The target is a prefoldin subunit from Theileria, possibly a single domain of it: MTSVDAMKATMKRLEKERVTLLGQMEDVSQDSSEHRLVLKNLSKLPSDRKCYRIIGGVAVERTVEEVMPSLASHADMLDQLREKLKGHLDTLNTEINKLGESLQNTIKQQQSSN

The starting binder is a nanobody: QVQLQESGGGLVQAGGSLRLSCAASGSSVNSGMLTWYRQAPGKQREWVATMYRGIWLFYASSVEGRFTLSRDNAKNTVYLQMNSLKPEDTAVYYCNLYRGFDDYWGQGTQVTVSS

In silico complex, binder last:
């Protein structure tokens, strides 16, 4: 296996990881947006308005004031996760760019030593 | 592509019952906010009930205790069981799924409650 072949194999792996990571970030963003929309709509209701949670196939009665803190905490955790994934993506993009430069330079060196 | 199809509407006498269905394709009914709205002639669209992520159930005060959400995951379908129907429940009922920053709407199903 040449160094060019090894770098190409590594690049292919990193690109697949980037695609996976971007998909995870999109999913987390959608989840966070949906939680925040639910919270916005609940904030318009009386705090004692009945709502229900399905637990083990059974609808369990709750109130708006009981459910809002749980949903808000979950939305905050999703936003924190998104920030962590963004940091990972930034690191991965840097690795991909550096490897791309090294690959290009190695190819050019091989071509000019001909 | 996400598609929603309502069914189960019809004519019923006051005090009667109907069950509406919202069948989805292209996305799970549990994947976001699945909401029933209704619109009577000459009135604004009114929120009726929401199932969020297949777990959380919310109802408008006008229907609480009379209407019940449920689901059948195998059929990818959410149901609205409407009991103790009143003439003021007469409307076109719409199913909406909010998922992936998009709203998806069905065509609606007519419910008519005679006195």
């Amino acid at each position: 296996m040449t160094s060019v072949d090894a770098m190409k194999a590594t690049m292919k792996r990193l690109e697949k990881e980037r695609v996976t990571l971007l998909g995870q970030m999109e999913d987390v963003s959608q989840d966070s947006s949906e939680h925040r929309l639910v919270l916005k709509n609940l904030s318009k209701l009386p705090s004692d308005r009945k709502c229900y949670r399905i637990i083990g196939g059974v609808a369990v009665e709750r109130t708006v004031e009981e459910v809002m803190p749980s949903l808000a905490s979950h939305a905050d955790m999703l936003d924190q996760l998104r920030e962590k994934l963004k940091g990972h993506l930034d690191t991965l993009n840097t690795e991909i760019n550096k490897l791309g430069e090294s690959l290009q330079n190695t190819i050019k060196q091989q071509q000019s030593s001909n | 592509q996400v598609q929603l199809q309502e069914s189960g509407g019809g004519l019923v006498q006051a005090g009667g019952s109907l069950r509406l269905s919202c069948a989805a394709s292209g996305s799970s009914v549990n994947s976001g906010m699945l909401t029933w709205y209704r619109q009577a002639p000459g009135k604004q669209r009114e929120w009726v009930a929401t199932m969020y992520r297949g777990i959380w159930l919310f109802y408008a005060s006008s229907v609480e205790g009379r209407f019940t959400l449920s689901r059948d995951n195998a059929k990818n379908t959410v149901y609205l069981q409407m009991n103790s129907l009143k003439p003021e429940d007469t409307a076109v009922y719409y199913c909406n799924l909010y998922r992936g920053f998009d709203d998806y709407w069905g065509q609606g199903t007519q419910v008519t409650v005679s006195s």

The site combines a helical stretch of the target, from Glu26 to Leu42, with a strand from Lys50 to Ile54 and nearby helical residues Val67 and Leu71. Numbering runs sequentially along each chain, not by an antibody scheme. All structures and binding effects here are computed, not measured. Each variant is compared with the template, the best design so far.

## Variant 1: position 58

What does Phe58→Ile do in the binder's CDR2?

Prediction: The mutation is deleterious. Phe58 packs against the target's Val38, Leu42 and Cys51, while the variant finds no reliable binding pose. Isoleucine is also hydrophobic, but may be too short to fill this patch.

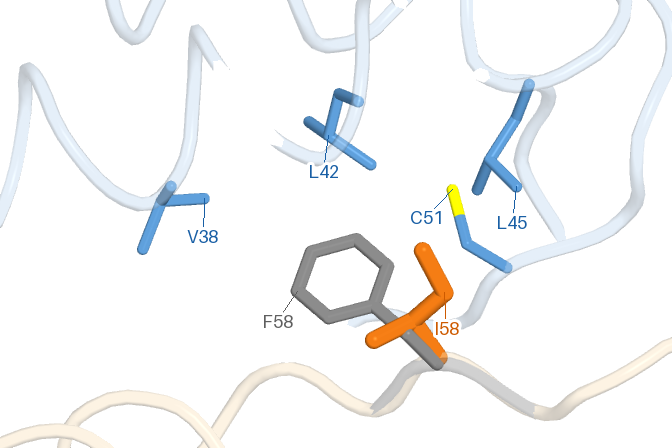
Phe58→Ile laid onto the template's pose near target Val38, Leu42 and Cys51, with the old side chain gray, the new one orange and target residues blue. In every panel, a dashed line is a polar contact in that particular model; the text follows the consensus of the predictions, so the two can differ.

## Variant 2: positions 31, 33 and 58

How do Ser31→Tyr and Met33→Gln in CDR1 fare with Phe58→Tyr?

Prediction: The calculation disfavors them, and cannot dock the variant convincingly. In the template, Ser31 grazes target Glu34 and Met33 rests on target Leu37 and Val38. Gln33 and Tyr58 both bring polar groups to greasy surfaces, a plausible cost.

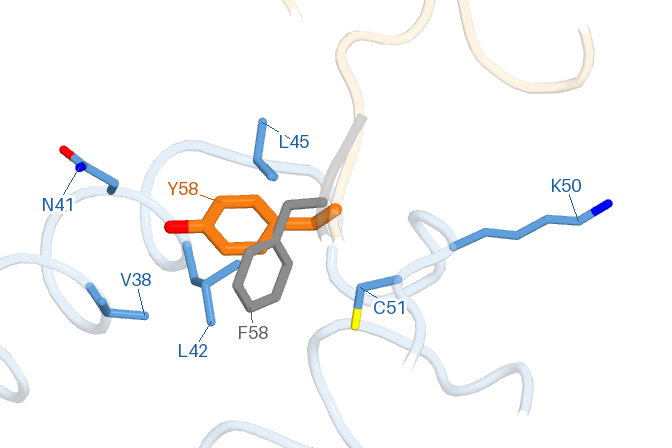
Phe58→Tyr near target Val38, Leu42 and Cys51.

## Variant 3: positions 57 and 101

What about Leu57→Ile in CDR2 and Phe101→Leu in CDR3?

Prediction: The pair is harmful, leaving the pose uncertain. Leu57 pairs its backbone with target Tyr52 and packs against that residue and target Ile54, while Phe101 covers target Ser29, Gln30 and Ser33. Both positions stay hydrophobic, so shape may matter at either.

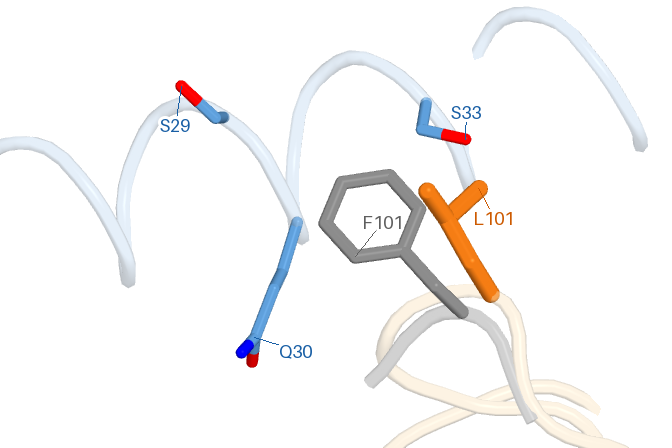
Phe101→Leu laid onto the template's pose by target Ser29, Gln30 and Ser33.

## Variant 4: positions 53 and 56

How does CDR2 respond to Arg53→Gly and Trp56→Tyr?

Prediction: Binding is less likely by the model, and no dependable pose emerges. The binder's Arg53 forms salt bridges with target Asp31 and Glu34, which glycine cannot do. Trp56 lies against the target's Arg53, Val67 and Leu71, where tyrosine offers a smaller ring.

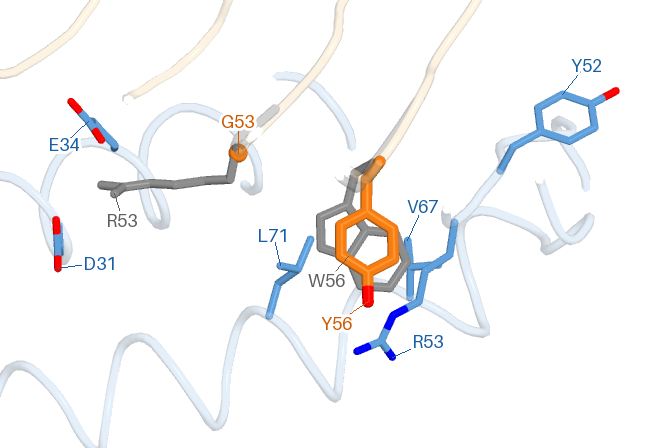
Arg53→Gly and Trp56→Tyr laid onto the template's pose, with target Asp31, Glu34, Arg53, Val67 and Leu71.

## Variant 5: positions 59 and 100

What follows from Tyr59→Leu in CDR2 and Gly100→Tyr in CDR3?

Prediction: This is a loss, with no trustworthy pose. Tyr59 packs on target Tyr52, and the backbones of Tyr59 and Gly100 hydrogen-bond to target Arg49 and Glu34, respectively. Removing one ring could cost packing, and adding the other could crowd the helix.

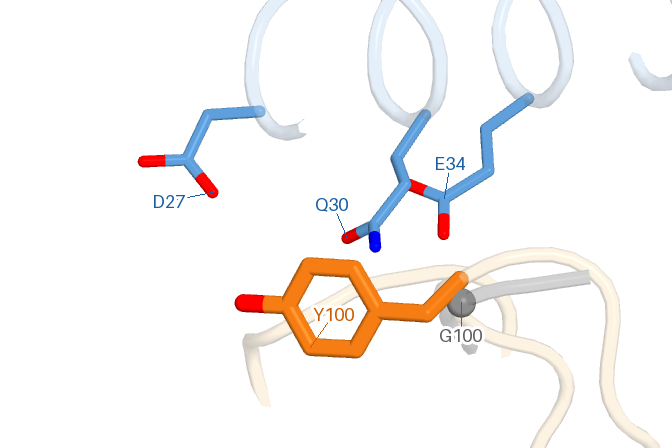
Gly100→Tyr laid onto the template's pose near target Gln30 and Glu34.

## Variant 6: positions 33 and 52

What happens with Met33→Leu in CDR1 and Tyr52→Phe in CDR2?

Prediction: The gain is large, and this variant becomes the template. Leu33 keeps methionine's contacts with target Leu37 and Val38 and adds Glu34. Phe52 still packs on target Glu34, His35 and Val38, but gives up tyrosine's hydrogen bonds to His35. The binder's Tyr98 also gains a hydrogen bond to target Ser33.

A snug nonpolar fit may be worth more here than the hydroxyl's bonds, though neither mutation is tested alone.

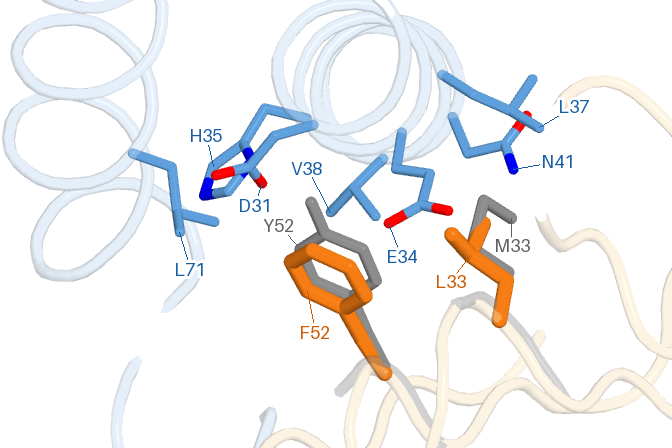
Met33→Leu and Tyr52→Phe against target Glu34, His35, Leu37 and Val38.

## Variant 7: positions 33 and 52

How do Leu33→Met and Phe52→Val compare?

Prediction: They are strongly deleterious, and the pose becomes unreliable. Leu33 and Phe52 jointly cover the target helix from Glu34 to Val38. The starting design docks with methionine at 33, so suspicion falls more on the small valine.

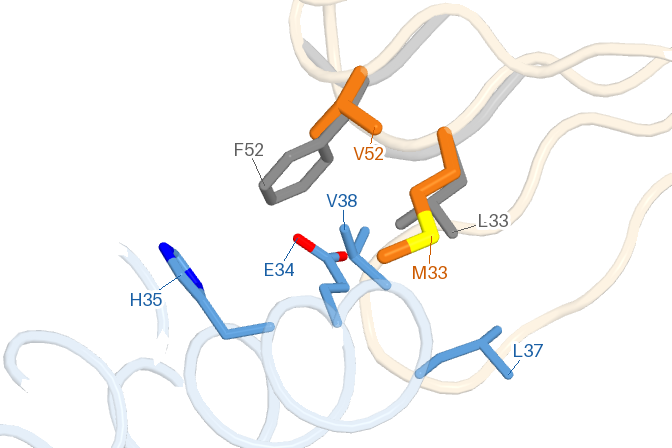
Leu33→Met and Phe52→Val laid onto the template's pose by target Glu34, His35, Leu37 and Val38.

## Variant 8: positions 55 and 59

What is the effect of Ile55→Val and Tyr59→Lys in CDR2?

Prediction: The combination is disfavored. Like isoleucine, Val55 touches target Arg53 and pairs its backbone with target Ile54. Lys59 still packs on target Tyr52, but the backbone hydrogen bond to target Arg49 disappears. A positive charge may sit poorly near that arginine.

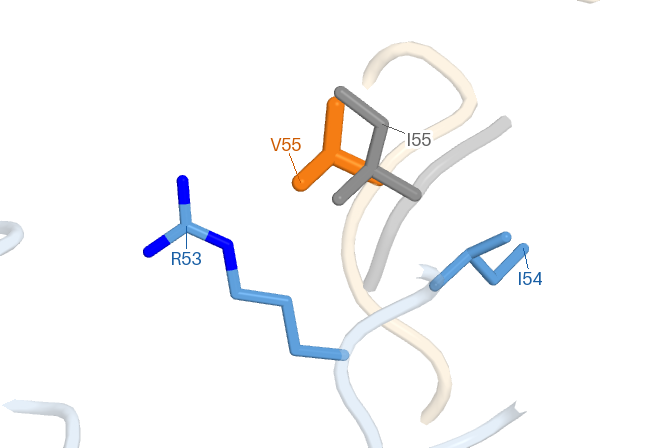
Ile55→Val beside target Arg53 and Ile54.

## Variant 9: position 53

What does Arg53→His do on its own?

Prediction: It is beneficial, and His53 joins the template. Arginine's salt bridges to target Asp31 and Glu34 give way to a hydrogen bond with Glu34. The contacts do not explain why that trade pays.

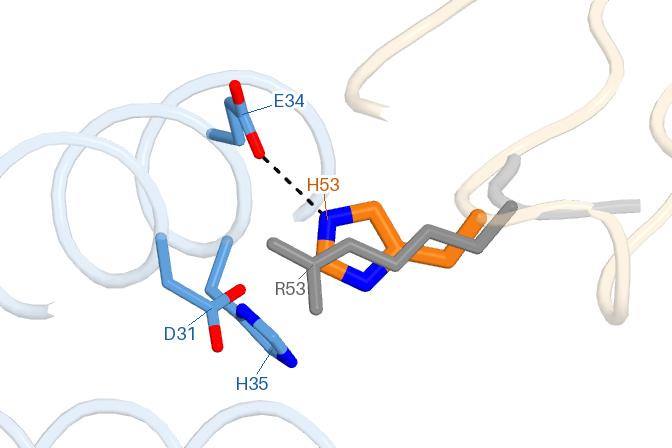
Arg53→His near target Asp31, Glu34 and His35.

## Variant 10: positions 57 and 58

How do the neighbors Leu57→Asp and Phe58→Tyr fare?

Prediction: They are very harmful, and no credible pose remains. Leu57 packs on target Tyr52 and Ile54, and Phe58 on target Val38, Leu42 and Cys51. A charge and a hydroxyl are probably costly to bury against these largely nonpolar residues.

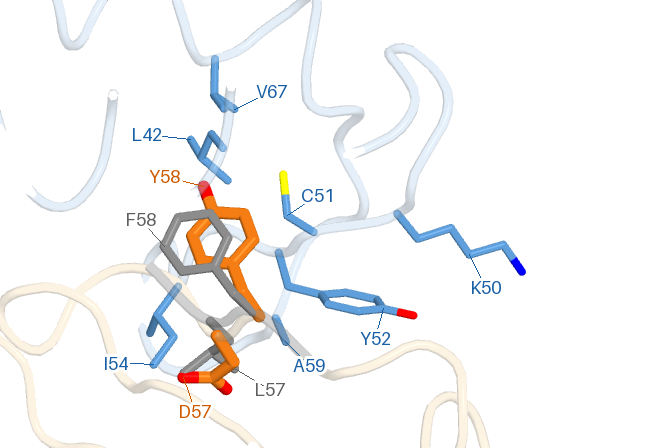
Leu57→Asp and Phe58→Tyr laid onto the template's pose by target Leu42, Cys51, Tyr52 and Ile54.

## Variant 11: positions 52, 59 and 101

What comes of Phe52→Ile, Tyr59→Val and Phe101→Leu?

Prediction: Binding is far less likely by the model, which settles on no clear pose. In this template Phe52 reaches target Leu71 as well as Glu34, His35 and Val38. Tyr59 meets target Tyr52, and Phe101 meets target Gln30 and Ser33. Replacing all three rings probably removes too much packing surface.

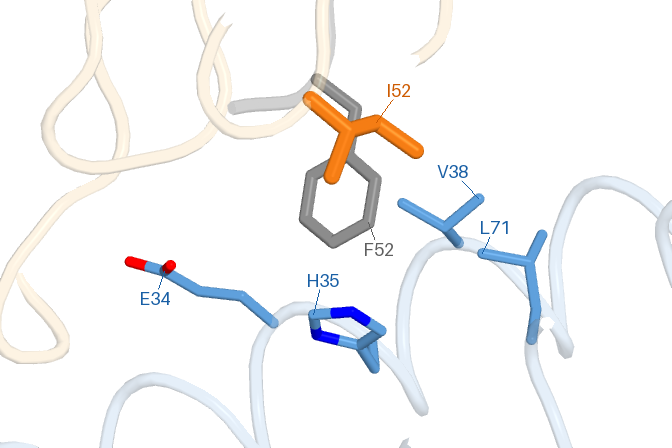
Phe52→Ile near target Glu34, His35, Val38 and Leu71.

## Variant 12: positions 52, 54 and 98

What about Phe52→Met and Gly54→Leu in CDR2, with Tyr98→Phe in CDR3?

Prediction: The loss is large, with no well-defined pose. Methionine lacks the flat face that Phe52 sets against the helix. Gly54 only brushes target Ile54, but leucine may strain the loop there. Tyr98, which packs on target Glu34 and Leu37, loses its hydroxyl. Any of these could be responsible.

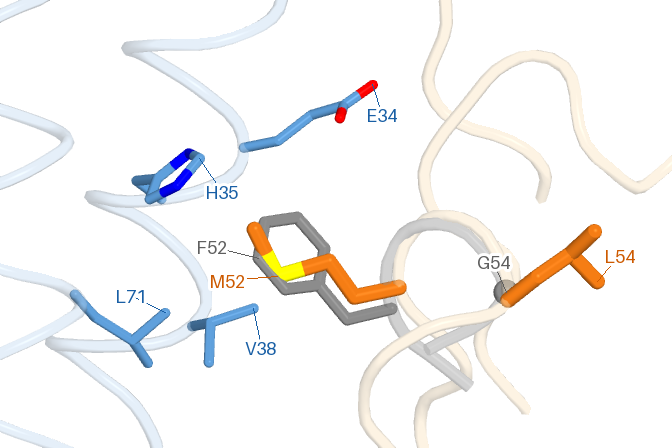
Phe52→Met and Gly54→Leu, with target Glu34, His35, Val38 and Leu71.

## Variant 13: positions 58, 99 and 100

How does the binder take Phe58→Trp, Arg99→Phe and Gly100→Phe?

Prediction: The calculation strongly disfavors the trio. Trp58 keeps the contacts with target Val38, Leu42 and Cys51, and Phe99, like arginine, just skims target Gln30 and Glu34. Phe100 packs on target Glu26 and Gln30, which is more than glycine does, but the binder's Leu33 loses touch with target Glu34. The added bulk may shift the fit, though the contacts hardly explain so large a loss.

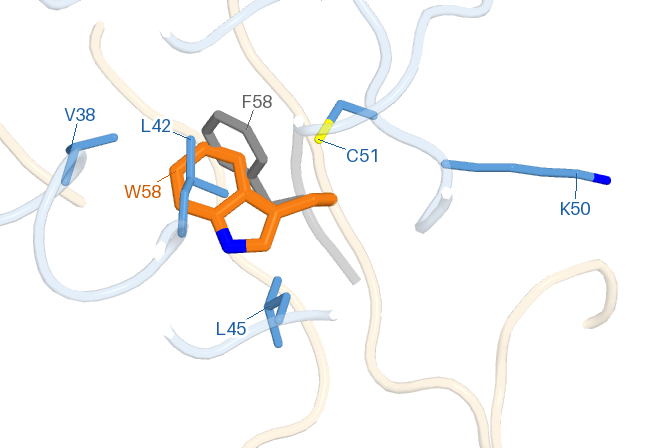
Phe58→Trp near target Val38, Leu42 and Cys51.

## Variant 14: positions 98, 100 and 101

What do Tyr98→Trp, Gly100→Asp and Phe101→Met do to CDR3?

Prediction: They are highly deleterious, and the variant cannot be placed reliably. Tyr98 normally rests on target Glu34 and Leu37, and Phe101 on target Gln30 and Ser33. Both change shape, while Asp100 brings a negative charge toward Glu34, which may repel it.

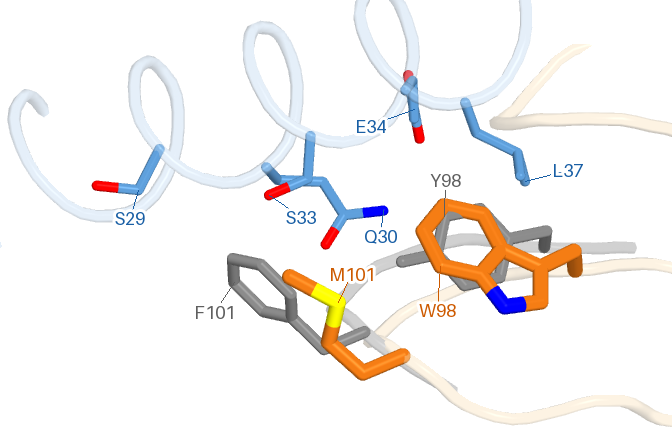
Tyr98→Trp and Phe101→Met by target Gln30, Ser33, Glu34 and Leu37.

## Variant 15: positions 53, 56 and 102

What happens with His53→Lys and Trp56→Tyr in CDR2, plus Asp102→Ser in CDR3?

Prediction: The set is helpful, and all three enter the template. Lys53 replaces histidine's hydrogen bond with salt bridges to target Asp31 and Glu34, and packs on target His35. Tyr56 keeps tryptophan's contacts with target Arg53, Val67 and Leu71, while position 102 has no lasting contact before or after. The backbone of Gly100 also hydrogen-bonds to target Glu34.

Lysine suits this acidic patch, but the gain belongs to the three together.

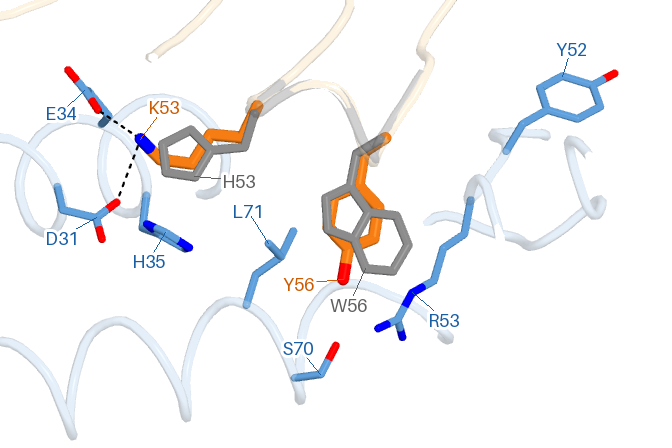
His53→Lys and Trp56→Tyr, with target Asp31, Glu34, His35, Arg53 and Leu71.

## Variant 16: position 53

What does Lys53→Gly do alone?

Prediction: It is harmful. Both salt bridges and the packing on target His35 vanish, as does the bond from Gly100 to target Glu34. The binder's Arg99 picks up a salt bridge to Glu34, apparently without making up the difference. Position 53 seems to need a side chain able to bond with that glutamate, as arginine, histidine and lysine all do.

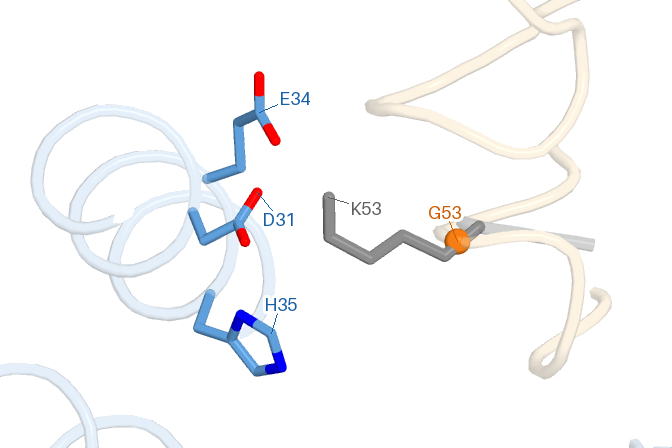
Lys53→Gly near target Asp31, Glu34 and His35.

## Variant 17: position 56

What is the effect of Tyr56→Phe?

Prediction: The mutation is neutral, so the template keeps tyrosine. Either ring packs on target Arg53, Val67 and Leu71, suggesting that the hydroxyl matters little. Tyr98 gains a hydrogen bond to target Ser33 and Arg99 a salt bridge to target Glu34, with no net benefit.

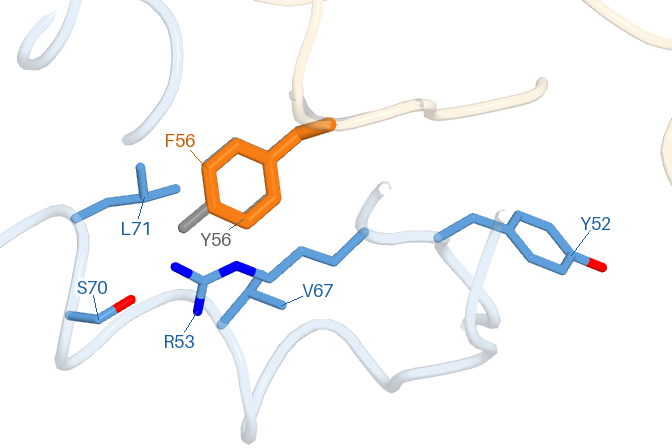
Tyr56→Phe against target Arg53, Val67 and Leu71.

## Variant 18: position 99

How does Arg99→Asn fare in CDR3?

Prediction: The model disfavors it. Both side chains make only glancing contact with target Gln30 and Glu34, yet Lys53 loses its packing on target His35, and Phe101 on target Ser33. Arginine may help indirectly, by shaping the loop or complementing the acidic helix.

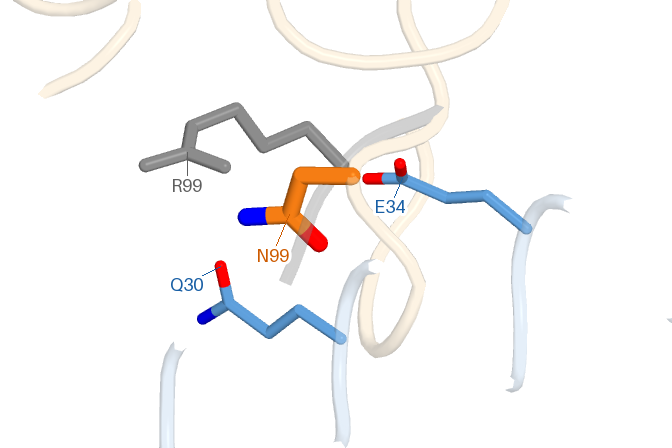
Arg99→Asn near target Gln30 and Glu34.

## What this target wants

The best design is variant 15: QVQLQESGGGLVQAGGSLRLSCAASGSSVNSGLLTWYRQAPGKQREWVATMFKGIYLFYASSVEGRFTLSRDNAKNTVYLQMNSLKPEDTAVYYCNLYRGFSDYWGQGTQVTVSS

It differs from the start by Met33→Leu, Tyr52→Phe, Arg53→Lys, Trp56→Tyr and Asp102→Ser. It is predicted to be far more likely to bind, although confidence in its interface is only moderate.

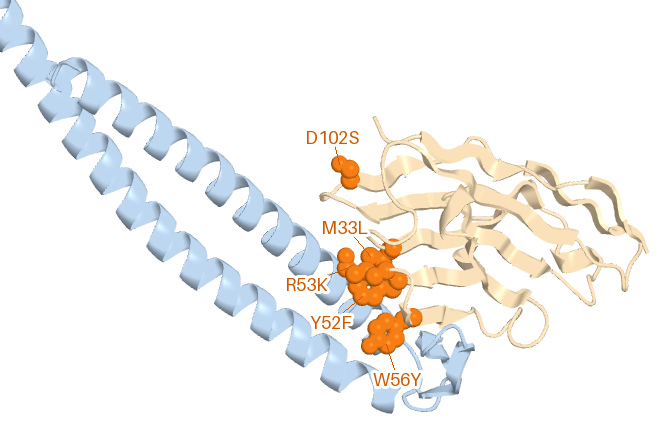
The whole final complex, with the target pale blue, the binder pale orange and side chains that differ from the start as orange spheres.

Against the target's helix, the predictions favor nonpolar packing from Leu33, Phe52 and Phe58, flanked by the rings of Tyr98 and Phe101. Position 53 needs a partner for target Glu34, and lysine also reaches Asp31. Arginine at 99 and glycine at 100 are preferred to the replacements tried.

Along the target's strand, the favored designs keep the backbone hydrogen bonds of Ile55, Leu57 and Tyr59, with framework Glu64 bonding to target Tyr52. Position 56 takes an aromatic ring, with tyrosine and phenylalanine about equal.

The calculations argue against isoleucine at 58, glycine at 53 and asparagine at 99. Less firmly, since these come in combinations, they also advise avoiding nonaromatic residues at 52, 59 and 101, polar groups at 33, 57 and 58, and bulk or negative charge at 100.